The target was an FCD domain-containing protein.

Target sequence: MRQRQMRQPRLAEMVSDDLREEILAGRLRQGESLPRQEDLMARFNVSGPSVREALRILETEGLVTVRRGNVGGGTVHLPTSARVAYTLALVLEAERAPLTDLGSAVLELEPICAALCAGREDRSATVVPALRDVLAEQREMTGDTPAFNHAARRFHEVLVDGCGNATLALVVGGLEQVWSRHEEEWVREASAAGAQTAQEAFDAGLRDHEKLVDAIEAGDAARAARIASRHLDATQRYTGREDAARRVRSRLVR

Starting minibinder sequence: SSVYEEDEFEDLKAYLRALRKKSVKLKKKTKDKKDKKLLGKIIKTIDKILAGDKEAIEKLSDLIAELGKRVRGYGPGSELSTQFYNLMLIFIQ

Every structure and binding outcome below was computed from a modelled interface, not measured.

The first variant, Leu89Trp, enlarged a leucine in binder helix 4 that lay against target Thr145, Trp186, Ala190 and Ala195. It was predicted to lower affinity, so the starting design remained the template, the best design so far. No reliable pose emerged, suggesting that the indole was too bulky here.

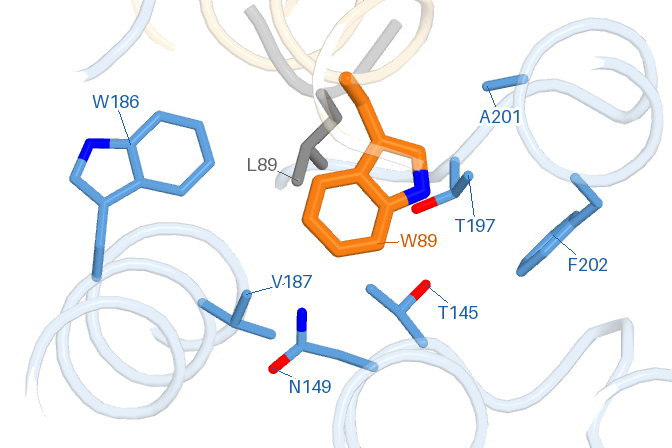
Leu89Trp near target Thr145 and Trp186, with the old side chain gray, the new one orange and target residues blue. Here and below, any dashes link polar atoms that lie close in one sampled model; the discussion ignores those that don't recur across predictions.

Tyr4Trp changed a binder loop residue resting on target Arg230. With this swap present, the binder's hold was expected to tighten, and it became the template. Trp4 still met Arg230, perhaps offering it a broader face, and binder Leu60 gained contact with target Tyr238.

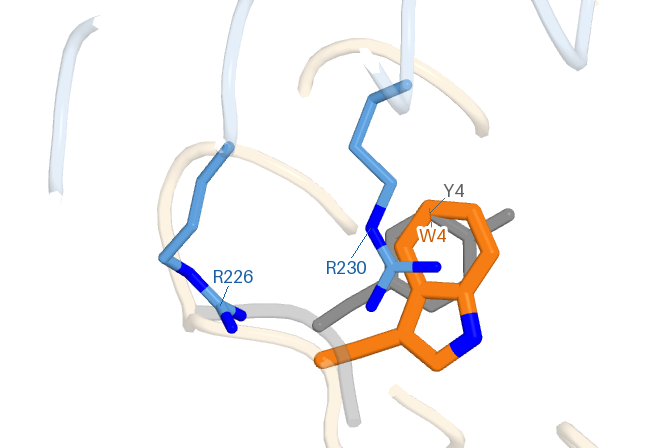
Tyr4Trp beside target Arg226 and Arg230.

Glu5Val+Gly68Ser+Phe91Asn replaced a glutamate paired with target Arg226, a glycine grazing Glu242, and a phenylalanine that lay on Tyr238 and hydrogen-bonded through its backbone to Thr235. Per the model, recognition was severely impaired. The binder could not be placed reliably. Losing the aromatic ring may have mattered, but no swap was isolated.

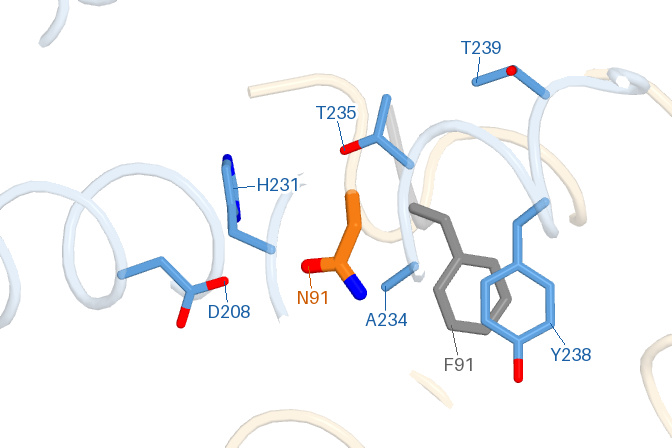
Phe91Asn near target Thr235 and Tyr238.

Ser61Leu+Asn86Glu+Met88Phe altered a serine against target Arg237 and Tyr238, an asparagine bonded to the Gln196 backbone, and a methionine on Trp186 and Thr239. Set against the template, its predicted binding was far inferior. Without a dependable pose, the cause stayed unclear.

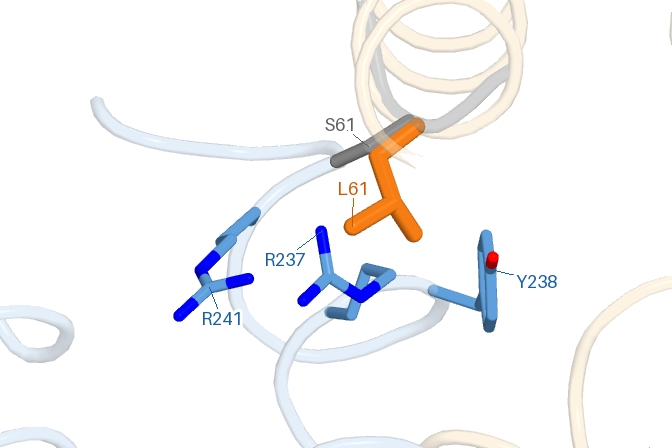
Ser61Leu, overlaid on the earlier design's pose, near target Arg237, Tyr238 and Arg241.

Ser61Leu alone changed that helix 3 serine beside target Arg237 and Tyr238. The prediction classed it as affinity-lowering, and the template stood. Again no pose was trustworthy, though the milder loss suggested that one or both of its former companions had added harm.

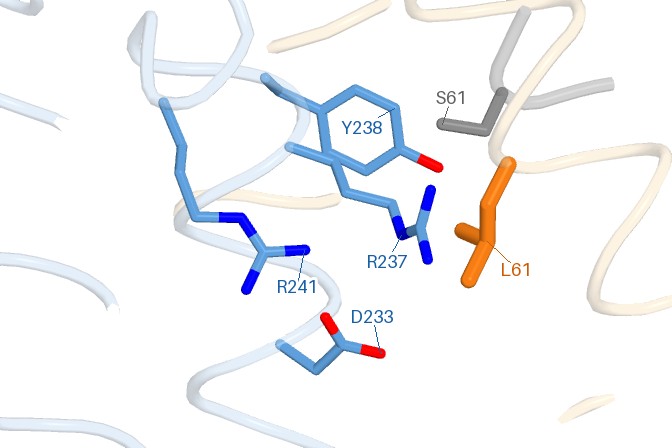
Ser61Leu among target Asp233, Arg237, Tyr238 and Arg241.

Ala18Val enlarged a binder helix 1 residue that scarcely reached target Glu200. With valine present, the modelled grip tightened, and the swap was kept. Val18 settled against Glu200, its extra methyl groups probably filling a gap.

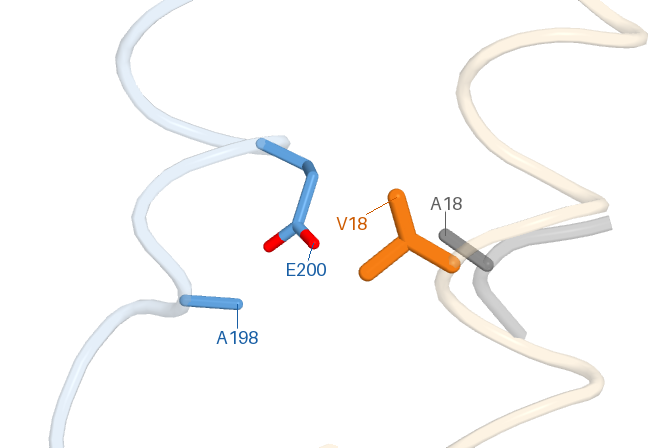
Ala18Val beside target Ala198 and Glu200.

Glu8Asp+Tyr15Ile+Phe84Tyr changed a glutamate paired with target Arg226 and Arg230, a tyrosine hydrogen-bonded to Asp208 and the Ala204 backbone, and a phenylalanine on Glu242. The model indicated enhanced recognition, and all three entered the template. Binder Asp8 paired with target Lys211 and Arg230, despite the like charge of nearby Asp208. Ile15 met target Glu200 and Ala201, and Tyr84 hydrogen-bonded to target Glu242. Together these gains apparently outweighed the contacts lost by binder Val3 and Trp4.

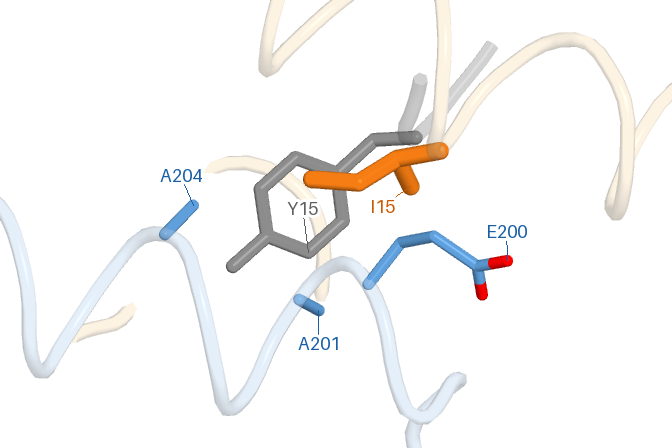
Tyr15Ile near target Glu200, Ala201 and Ala204, with the old binder overlaid on the new pose.

Leu89Val shortened the leucine then touching target Thr145 and Ala190. Compared with the template, its computed binding was far weaker. Val89 met target Trp186 and Thr197 instead, and several contacts elsewhere rearranged. The shorter, beta-branched side chain probably could not fill leucine's space.

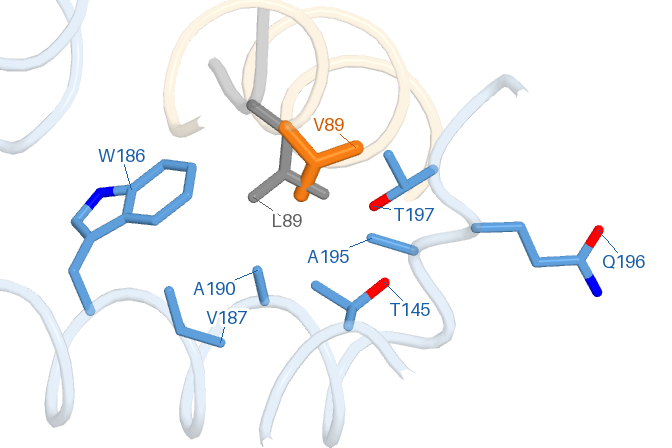
Leu89Val among target Thr145, Trp186, Ala190 and Thr197.

Phe91Leu+Gln93Ala replaced the ring on target Tyr238 and a terminal glutamine loosely surrounded by target residues including Asn149 and His231. This variant was predicted to be strongly affinity-lowering. Leu91 still touched Tyr238 but lost the backbone hydrogen bond to target Thr235, while Ala93 met target Ala201. Phenylalanine may have positioned that backbone, although either swap could have been responsible.

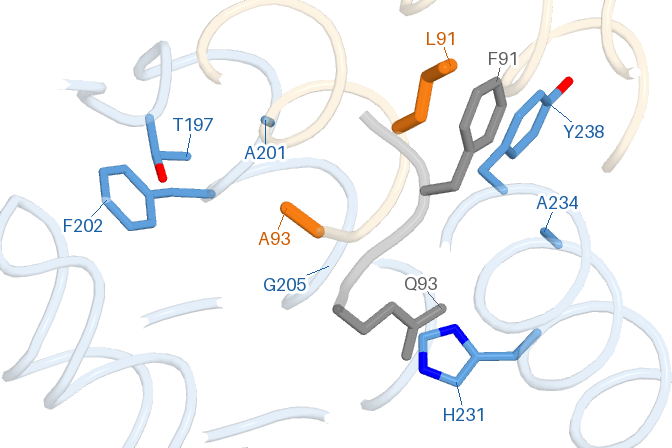
Phe91Leu+Gln93Ala near target Ala201, His231 and Tyr238.

Gly68Arg+Tyr85Thr changed the glycine near target Glu242 and a tyrosine that hydrogen-bonded to Glu189 and covered Ala190 and Ala193. With both present, the hold was expected to loosen greatly. The pose shifted, Arg68 made only glancing contact, and Thr85 lay against target Trp186 and Ala195. Threonine plausibly lacked tyrosine's reach, but its effect was not separated from the arginine's.

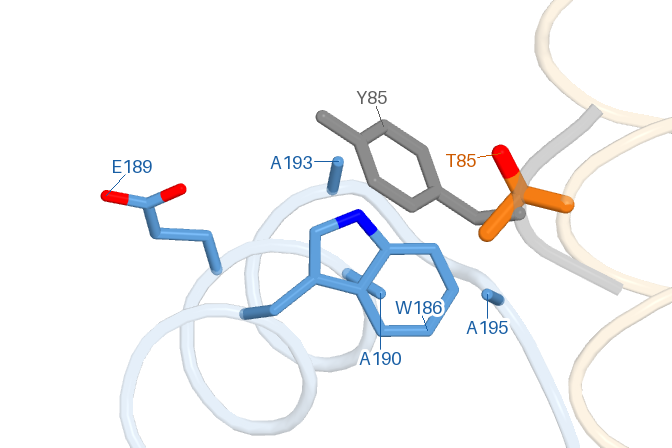
Tyr85Thr near target Trp186, Glu189, Ala190 and Ala193.

Asp11Trp+Ala65Lys replaced an aspartate that touched target Ala204 and paired with Arg207, and an alanine against Glu242. According to the model, recognition suffered badly. Trp11 spread across target Glu200, Asp203, Ala204 and Arg207, and Lys65 stayed on Glu242. The added packing apparently could not repay the lost salt bridges, from binder Asp11 to Arg207 and from binder Glu58 to target Arg241.

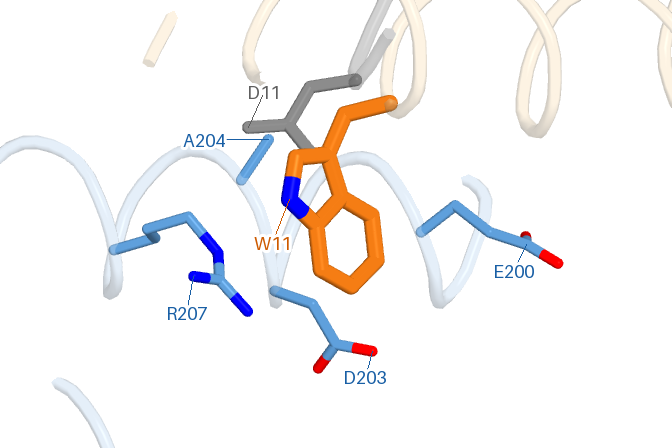
Asp11Trp beside target Glu200, Asp203, Ala204 and Arg207.

Ser61Leu was made on the current template, where the serine touched target Tyr238. Its predicted binding was superior, and it was carried forward. Leu61 lay against target Arg237, Tyr238 and Arg241, whose ring and aliphatic stems can suit a nonpolar partner, and binder Tyr84 gained a hydrogen bond to Tyr238. Since this same swap had fared worse earlier, the intervening changes probably seated the binder in a way that accommodated leucine.

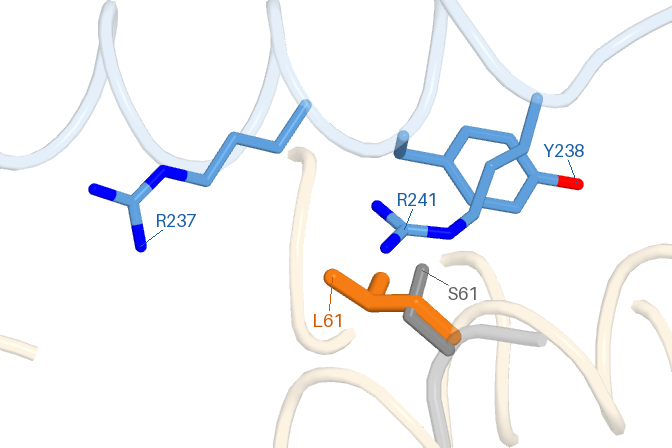
Ser61Leu against target Arg237, Tyr238 and Arg241.

Leu89Val was also repeated, with the leucine now resting on target Val187 and Ala190. It was computed to lower affinity, so leucine stayed. Val89 only brushed Ala190, again suggesting insufficient reach.

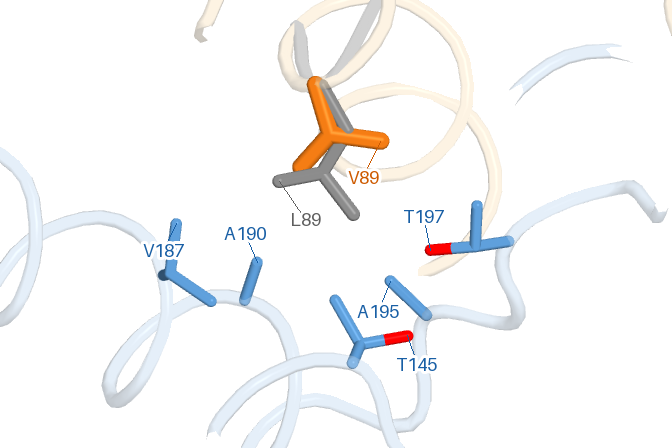
Leu89Val near target Val187 and Ala190.

Trp4Tyr restored the original loop residue where tryptophan no longer had a steady target contact. With tyrosine present, the grip was expected to hold about level, and the template kept Trp4. Tyr4 merely grazed target Ala234, so the choice of ring seemed to matter little once this position had disengaged.

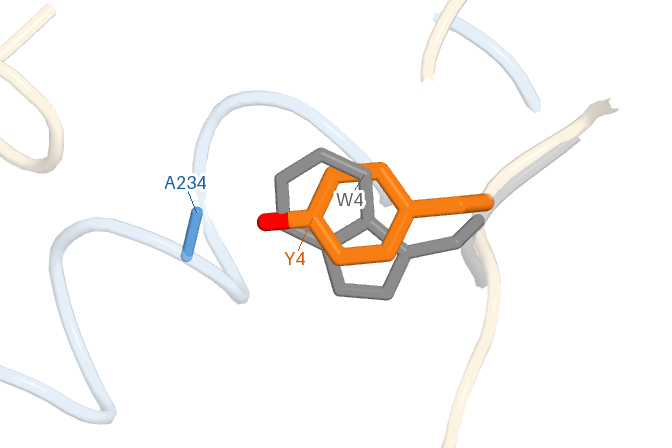
Trp4Tyr near target Ala234.

Leu19Glu+Ser81Arg changed a helix 1 leucine with no lasting target contact and a helix 4 serine just reaching target Ala193. Per the model, recognition improved, and the pair joined the template. Glu19 only skimmed target Gln196 and Ala198, as Arg81 did Ala193. Binder Lys22 gained a hydrogen bond to the Gln196 backbone, while binder Arg72 lost its salt bridge to target Glu242. These contacts did not clearly explain the gain.

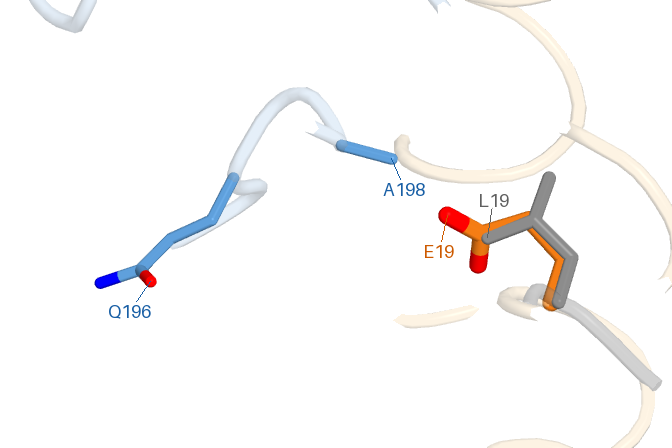
Leu19Glu near target Gln196 and Ala198.

Asp8Glu lengthened an acid paired with target Arg207, Lys211 and Arg230. Against the template, its predicted binding was essentially indistinguishable, and Asp8 stayed. Glu8 lost the Arg207 bridge, kept the others and leaned on Arg230, suggesting that either acid suited this basic patch.

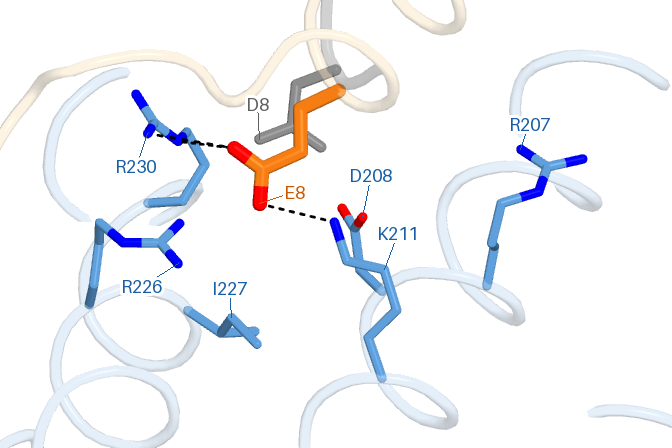
Asp8Glu among target Arg207, Asp208, Lys211 and Arg230.

Glu5Gln+Asp11Lys+Gln93Phe replaced acids paired with target Arg230 and Arg207, respectively, and the loosely engaged terminal glutamine. The prediction marked it as affinity-lowering, and it was set aside. Gln5 and Lys11 kept their packing but formed no salt bridges, while Phe93 met target Thr145, Phe148, Asn149 and Thr197. Lost charge pairing probably outweighed the new aromatic contact.

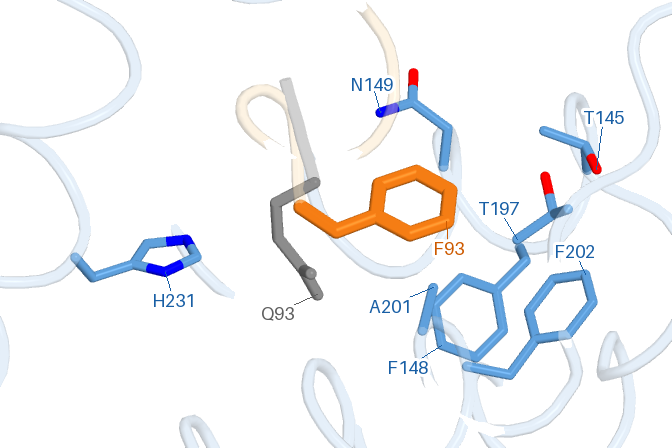
Gln93Phe near target Thr145, Phe148, Asn149 and Thr197.

The best design overall carried Tyr4Trp+Glu8Asp+Tyr15Ile+Ala18Val+Leu19Glu+Ser61Leu+Ser81Arg+Phe84Tyr. It was predicted to bind far better than the start, with a confidently modelled interface.

Final sequence: SSVWEEDDFEDLKAILRVERKKSVKLKKKTKDKKDKKLLGKIIKTIDKILAGDKEAIEKLLDLIAELGKRVRGYGPGSELRTQYYNLMLIFIQ

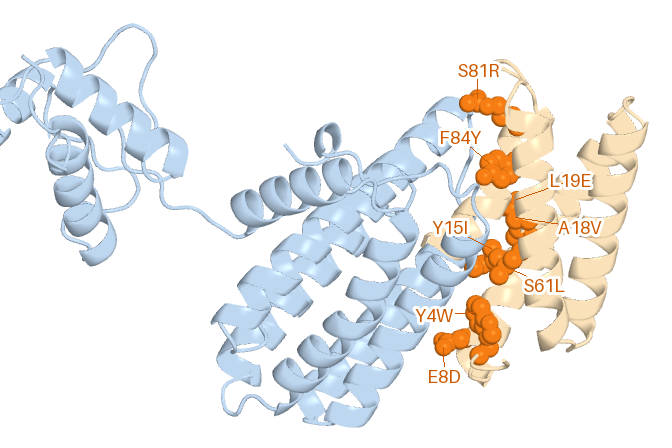
The whole final complex, with the target pale blue, the binder pale orange and side chains that differ from the start as orange spheres.

The predictions favored acids opposite the target's basic patches: binder Glu5, Asp7, Asp8 (or Glu8) and Asp11 facing target Arg207, Lys211 and Arg230, and binder Glu58 and Asp62 facing the target's Arg237 and Arg241 patch. They also favored compact nonpolar side chains on helix 1, Val18 and possibly Ile15, near target Ala198, Glu200 and Ala201. Binder Leu61 suited target Tyr238 and Arg241, but only in the later template.

On binder helix 4, the best models placed Tyr84 and Tyr85 within hydrogen-bonding reach of target Glu242 and Glu189, while binder Thr82 and Asn86 bonded to the target backbone. Binder Met88, Leu89 and Ile92 supplied nonpolar packing around target Trp186, Val187, Ala190 and Tyr238, and the backbone of binder Phe91 engaged target Thr235.

The clearest thing to avoid was resizing Leu89, where both valine and tryptophan lowered predicted affinity. Variants that removed the rings at binder positions 85 or 91, or the acid at 11, were also disfavored, although those swaps always came with others.